Side-chain edits in a minibinder against a Moraxellaceae helix-turn-helix domain protein

The target, a helix-turn-helix domain protein from Moraxellaceae, had the sequence: MLKAYKYRIYPNIEQALLIEKHFGCSRFVFNWALALQKRYYAIFGKSLSRTKIQSHLVKKKKKAKFSWLSEVNSQSLLNALLNVHTAFTNFFKGQAKFPRFKSKKIPQRSYQCPQHCTVNFEQGMINLPKLKGIKAVFSREFIGNIKPLPLVKLPQANTMQAYWLIMVKHCRH

The starting design, an 80-residue minibinder, had the sequence: MDKKVLKELRVIMKNLEKAKDEEEFKNLLEAFLLVIALETDDDDIEDDDDKALSQAKSKKEIIKALKKYIEKYEKKKKKQ

The predicted pose of the binder on its target:
Amino acid sequence: MLKAYKYRIYPNIEQALLIEKHFGCSRFVFNWALALQKRYYAIFGKSLSRTKIQSHLVKKKKKAKFSWLSEVNSQSLLNALLNVHTAFTNFFKGQAKFPRFKSKKIPQRSYQCPQHCTVNFEQGMINLPKLKGIKAVFSREFIGNIKPLPLVKLPQANTMQAYWLIMVKHCRH
Amino acid sequence: MDKKVLKELRVIMKNLEKAKDEEEFKNLLEAFLLVIALETDDDDIEDDDDKALSQAKSKKEIIKALKKYIEKYEKKKKKQ
Repeated sequence: MLKAYKYRIYPNIEQALLIEKHFGCSRFVFNWALALQKRYYAIFGKSLSRTKIQSHLVKKKKKAKFSWLSEVNSQSLLNALLNVHTAFTNFFKGQAKFPRFKSKKIPQRSYQCPQHCTVNFEQGMINLPKLKGIKAVFSREFIGNIKPLPLVKLPQANTMQAYWLIMVKHCRH
Repeated sequence: MDKKVLKELRVIMKNLEKAKDEEEFKNLLEAFLLVIALETDDDDIEDDDDKALSQAKSKKEIIKALKKYIEKYEKKKKKQ
């Protein structure tokens, strides 16, 4: 059983800019990986392994004009590759429509941070890779240490500056 | 995409047109796709760019579809 903990966070201006870079980089890597898989499958009738796509992403990040991909958490980019793999697999199984490319004109509103998130309830802070010491307001605390799976999201609608961290905890019985 | 990459893609394309066995053709196709993937800098990717490739059934149709990628990147270079 999963329980979600939603915390409002208050990044400073530099932290907010880096969060926005995570949104943009995640969208770029998703679209890039989807395009590569689509073309490869059209020609060869099979998909590239995630390991091979990951190795190609590493080569791309080493090129000067794509070095900005290294400014964000690498595990978040690898999670974008996983999202492409899952979407393509679900399409292949008949469980979903063909995955859609993410438009640059529609702002990316989230990224995933699958590892290395820590919370300090006493100091009112969270730490994410590349984003240490983000001020947070904790409406409730969780007890024990069952892996959180953080997701950084902007709320839509009438509060344009709000950032949220959503943590998902697996509950044992 | 710079002039060196376009020249590399054109060399691969000429070798694709000359390829005599299926294994050589497939290896050249993979090389072409990986060069494109490595060098792509466009944030917006439209599905129509891949339509000809997904519908291609023959060597000639595949080559024609790949030439469209080269043309796309030549147009972007002219805008610079």

The site combined hydrophobic target residues, including Trp32, Ile43, Phe44 and Phe101, with many lysines and arginines. The binder met it mainly through its second helix, the acidic loop that followed, and its third helix. All structures and effects on binding described here were computed, not measured in a laboratory. Each variant was compared with the working design, the best so far, which was initially the starting design.

The first edit, Glu39→Lys, replaced a residue in the binder's second helix that formed a salt bridge with target Lys63. Once it was made, the predicted interaction was severely undermined. No reliable pose emerged, plausibly because a positive charge now faced a cluster of target lysines.

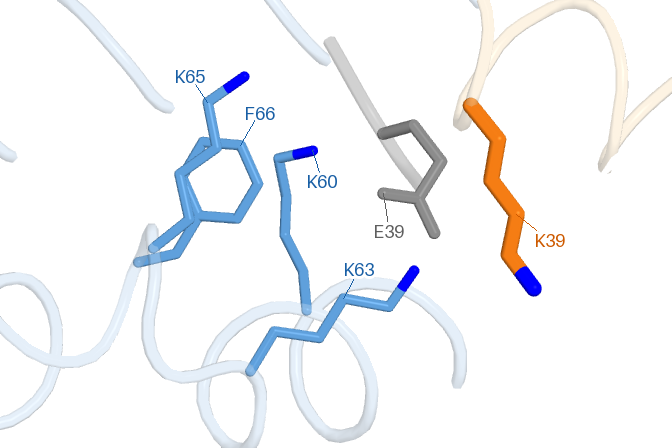
Glu39→Lys near target Lys60, Lys63, Lys65 and Phe66, with the old side chain in gray, the new in orange and target residues in blue. Dashes in these pictures mark polar contacts in a single prediction; the text goes by what most predictions agree on, which may be fewer bonds.

Leu29→Arg changed a residue of the same helix that only grazed target Ile43 and Phe44. In the prediction, it appeared to compromise binding severely. The complex could not be modelled with confidence; a charged group may have been ill suited to this hydrophobic patch.

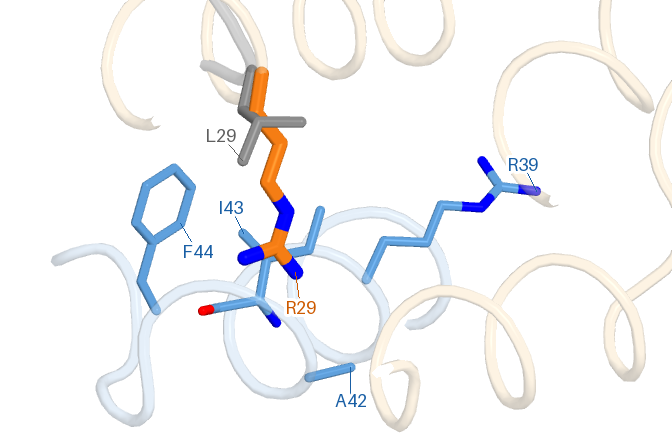
Leu29→Arg, laid onto the earlier pose, near target Ile43 and Phe44.

Glu39→Ala shortened the side chain that paired with target Lys63. The variant was predicted to be a much poorer binder. Its placement was uncertain. Alanine introduced no repulsion, so the loss of a long, polar side chain may itself have been costly.

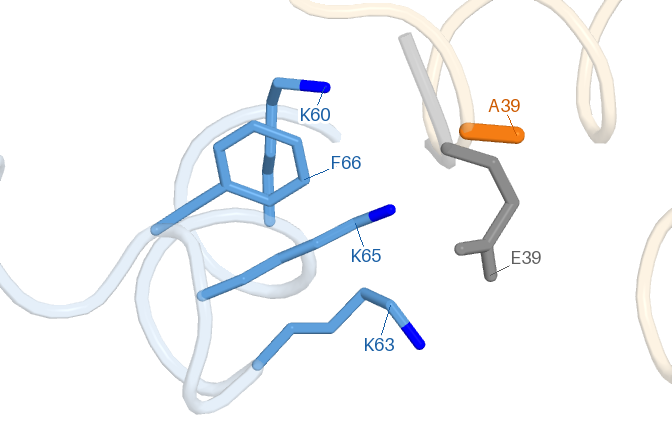
Glu39→Ala, laid onto the earlier pose, near target Lys63 and Lys65.

Ala37→Tyr enlarged a binder residue that rested on target Leu36 and made backbone hydrogen bonds with target Trp32 and Lys60. The model estimated that it greatly diminished binding. No dependable pose was found, and the ring probably needed more room than this close approach allowed.

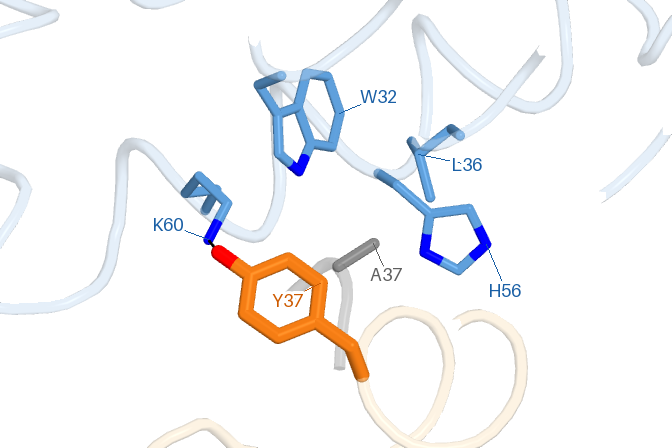
Ala37→Tyr among target Trp32, Leu36, His56 and Lys60.

Leu29→Pro returned to the binder position lightly touching target Ile43 and Phe44. With this edit, the modelled interaction was much weaker. The pose was unresolved. Proline lacks a backbone amide hydrogen and may have distorted the second helix.

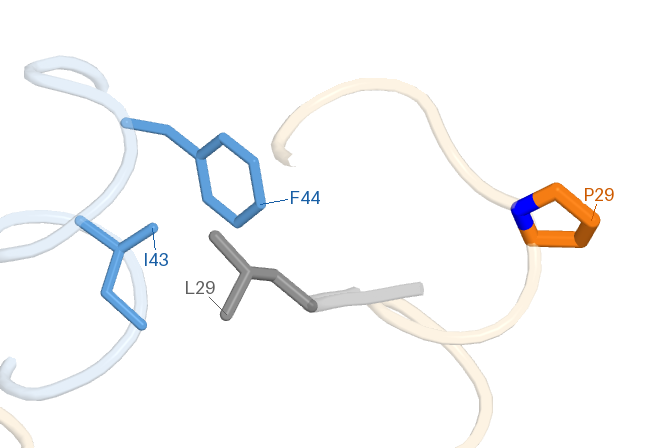
Leu29→Pro, laid onto the earlier pose, beside target Ile43 and Phe44.

Glu30→Lys reversed the charge of a binder residue that lay against target Tyr40 and Phe44 and paired with target Lys52. It appeared to reduce predicted binding sharply. No trustworthy contacts could be read, although repulsion from the basic target was a plausible contributor.

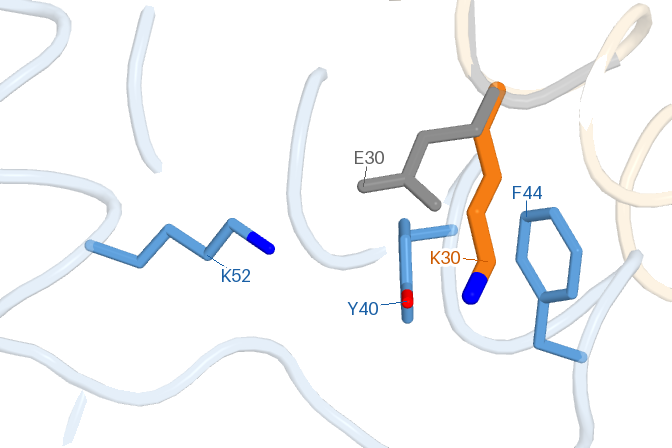
Glu30→Lys, laid onto the earlier pose, near target Tyr40, Phe44 and Lys52.

Leu33→Asp + Ile45→Ala altered a helix residue resting on target Arg39 and Ile43 and a loop residue touching target Phe101. The variant was expected to bind far less well than the working design. It had no convincing pose. Both edits removed hydrophobic surface, and their effects could not be separated.

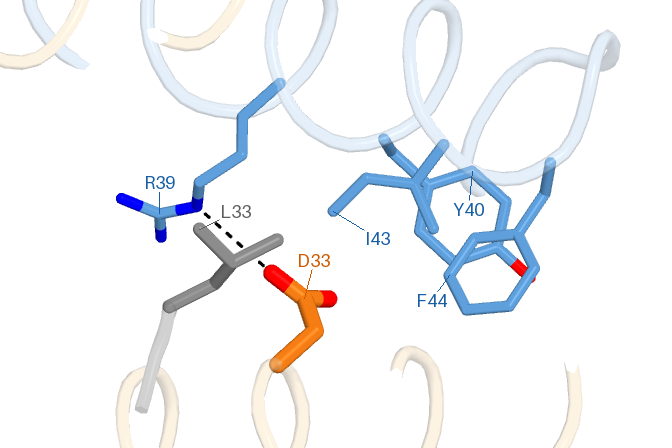
Leu33→Asp near target Arg39, Tyr40, Ile43 and Phe44.

Glu30→Asp kept the binder's negative charge beside target Tyr40, Phe44 and Lys52 but removed one methylene group. The model estimated a large loss of binding. It could not place the binder reliably. Charge alone therefore seemed insufficient, and glutamate's reach or greater helix propensity may have mattered.

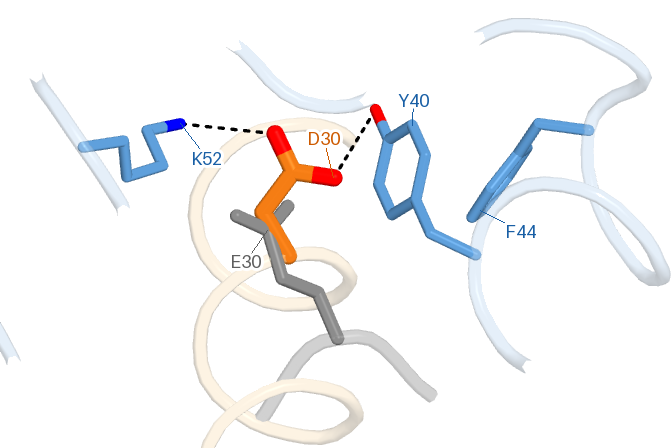
Glu30→Asp near target Tyr40, Phe44 and Lys52.

Leu29→Glu put an acid at the binder position bordering target Ile43 and Phe44. Once it was introduced, the predicted interaction was badly weakened. The pose was again uncertain. Leucine's faint contacts did not explain such sensitivity, but it may have supported the binder's own fold or favored a nonpolar setting.

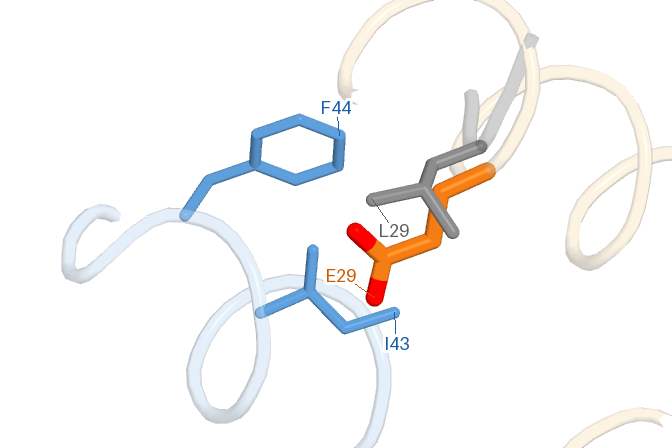
Leu29→Glu, laid onto the earlier pose, beside target Ile43 and Phe44.

Lys26→Leu + Glu39→Gln changed the binder residues contacting target Phe44 and Lys63, respectively. Together they appeared roughly neutral for predicted binding, and were not kept. Leu26 still lay on Phe44, whereas Gln39 only brushed target Lys60, Lys63, Lys65 and Phe66. The salt bridge was thus dispensable in this pairing, perhaps because glutamine retained length and polarity, although Leu26 could have offset a loss.

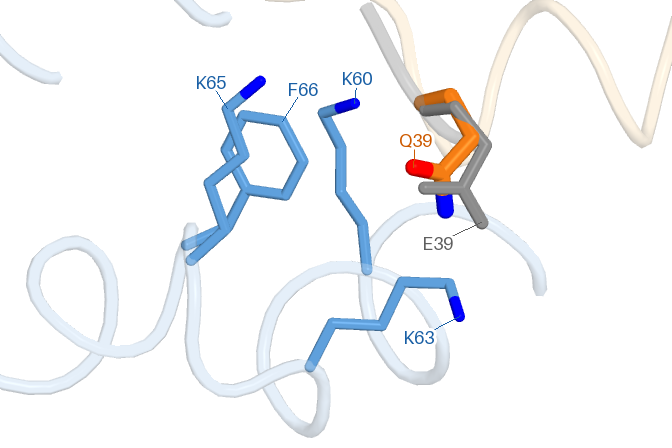
Glu39→Gln near target Lys60, Lys63, Lys65 and Phe66.

Asp42→Glu lengthened a residue in the binder's loop that scarcely reached target Phe28. The variant was predicted to be a better binder and became the working design. Glu42 lay against target Phe28 and Lys104, made a backbone hydrogen bond with the latter, and took over the salt bridge to target Arg27 from binder Asp43. The extra methylene probably let one side chain combine packing with charge pairing.

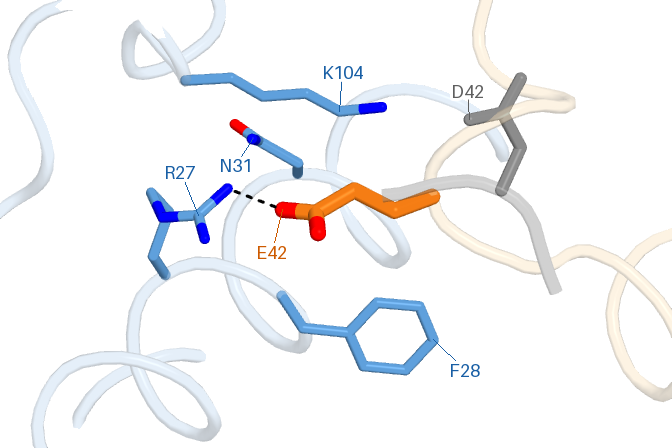
Asp42→Glu among target Arg27, Phe28, Asn31 and Lys104.

Asp50→Asn neutralized a residue in the binder's third helix that formed a salt bridge with target Arg39. The model estimated little change in binding, and the edit was set aside. Asn50 kept contact with Arg39 without the ion pair. Gains elsewhere, including a salt bridge from binder Glu42 to target Lys104, may have compensated.

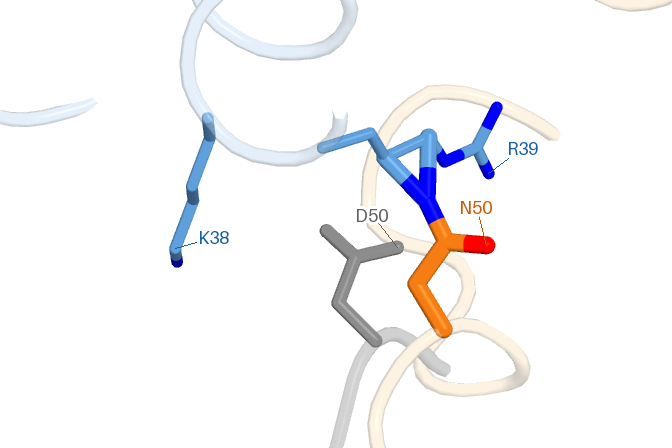
Asp50→Asn beside target Lys38 and Arg39.

Glu39→Gln + Ile45→His altered the binder's partner for target Lys63 and a loop residue that now nestled against target Asn31, Trp32, Ala35 and Phe101. Once both were made, the modelled interaction was weakened. Gln39 held no stable contact, while His45 touched Phe101 and hydrogen-bonded to target Lys38. The pose shifted, and binder Ala37 lost its backbone bonds to target Trp32 and Lys60. Glutamine's earlier tolerance cast suspicion on the more polar histidine, though neither edit was tested alone.

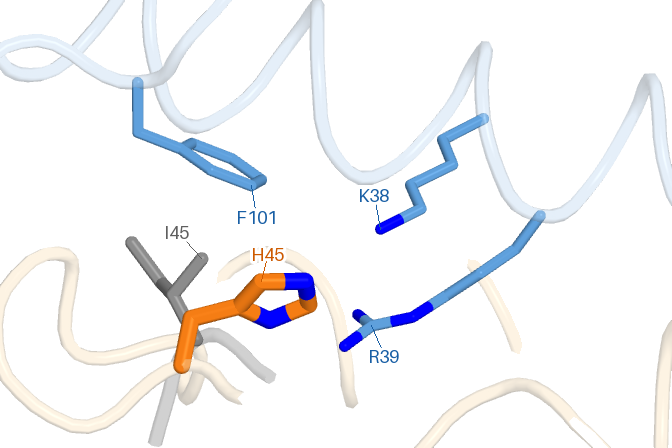
Ile45→His near target Lys38, Arg39 and Phe101, with the old binder laid onto the new pose.

Leu34→Glu + Asp47→Glu changed a second-helix residue touching target Leu36 and His56 and a loop residue touching target Phe101. The pair appeared to boost predicted binding, and both were carried forward. Glu34 stayed against His56 and formed a salt bridge with target Lys59; Glu47 kept Phe101 and added a backbone hydrogen bond with target Lys38. Binder Glu30 exchanged its salt bridge to target Lys52 for a hydrogen bond to target Tyr40. Long acidic side chains seemed to suit these basic surroundings, but neither edit could be credited individually.

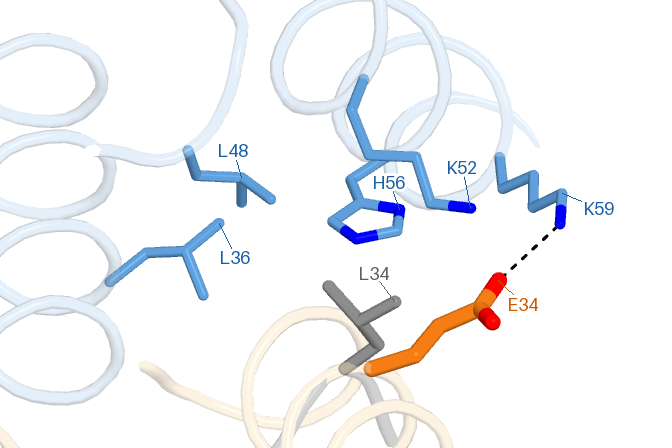
Leu34→Glu near target Leu36, His56 and Lys59.

Ser54→Leu enlarged a residue in the binder's third helix that had only marginal contact with target Ala42. The variant was expected to bind better, and it became the working design. Leu54 settled against target Ala42 and Lys38, probably covering nonpolar surface that serine had left exposed. Nearby, binder Glu47 gained a salt bridge with Lys38.

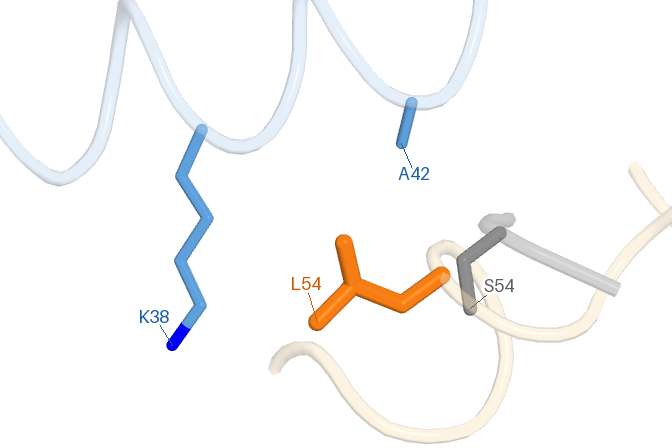
Ser54→Leu beside target Lys38 and Ala42.

Thr40→Asp + Lys51→Asp replaced a binder loop residue that lay on target Trp32 and made a backbone hydrogen bond with target Lys60, together with a third-helix residue lacking a persistent partner. The model estimated that the pair diminished binding, and it was not retained. Both aspartates formed salt bridges with target Arg39, and the Lys60 bond survived. However, Asp40 no longer packed on Trp32, binder Leu29 and Glu30 left target Phe44, and Glu30 lost its bond to target Tyr40. The new ion pairs apparently did not repay these losses.

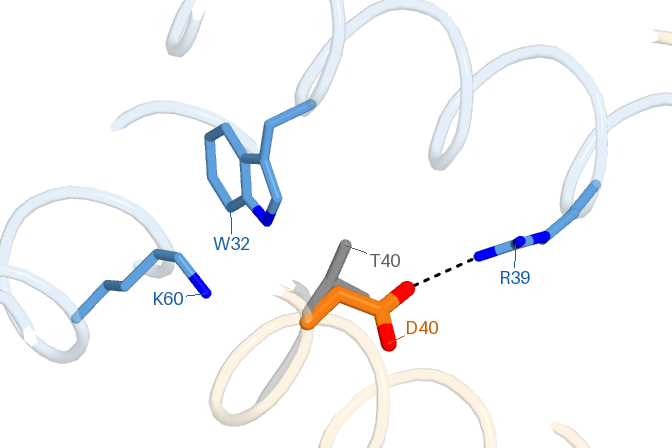
Thr40→Asp near target Trp32, Arg39 and Lys60.

Glu30→Arg + Ile45→Trp changed the binder residue contacting target Tyr40 and Phe44 and the one seated against target Asn31, Trp32 and Phe101. With both in place, the predicted interaction was undermined, and the working design stood. Arg30 kept Phe44 but lost the hydrogen bond to Tyr40, while Trp45 left its former partners and merely skimmed target Arg39. The binder's loop also lost salt bridges to target Arg27 and Lys65. The indole may have been too bulky, although the charge reversal could also have been responsible.

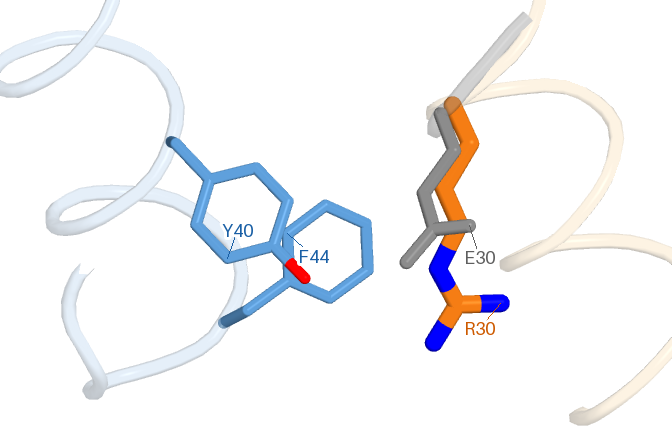
Glu30→Arg beside target Tyr40 and Phe44.

The best design overall carried Leu34→Glu + Asp42→Glu + Asp47→Glu + Ser54→Leu. It was predicted to bind far better than the starting design, with a confidently modelled interface, and had the sequence: MDKKVLKELRVIMKNLEKAKDEEEFKNLLEAFLEVIALETDEDDIEEDDDKALLQAKSKKEIIKALKKYIEKYEKKKKKQ

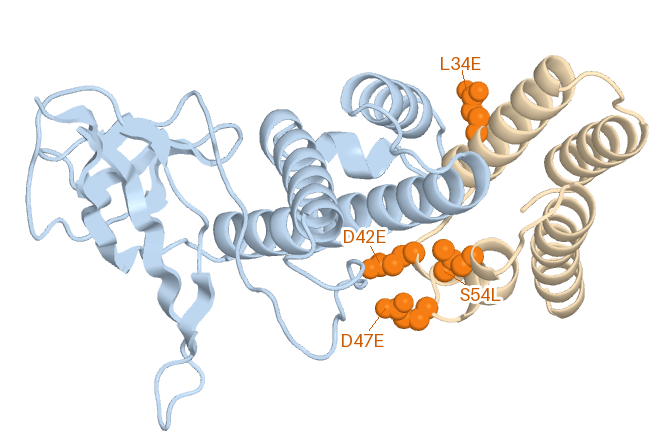
The final complex, with the target in pale blue, the binder in pale orange and side chains differing from the start as orange spheres.

The predictions favored a hydrophobic contact surface bordered by long acidic side chains. On the binder, this meant leucines at 29 and 33 against target Ile43, leucine at 54 against target Lys38 and Ala42, and isoleucine at 45 against target Trp32 and Phe101. A small residue at 37 seemed to allow backbone bonding to target Trp32 and Lys60, with Thr40 packing alongside. Glutamates at binder positions 30, 34, 39, 42 and 47 met target Tyr40, Lys59, Lys63, Arg27 and Lys38, respectively. The evidence for positions 33, 34, 40, 45 and 47 came only from paired edits.

The predictions disfavored positive charge or shortened side chains at binder positions 30 and 39, charge or proline at 29, and a large ring at 37. Some salt bridges could be given up, since amides were tolerated at 50 and, in one pairing, at 39. Added negative charge appeared useful only where the packing against the target's aromatic residues was preserved.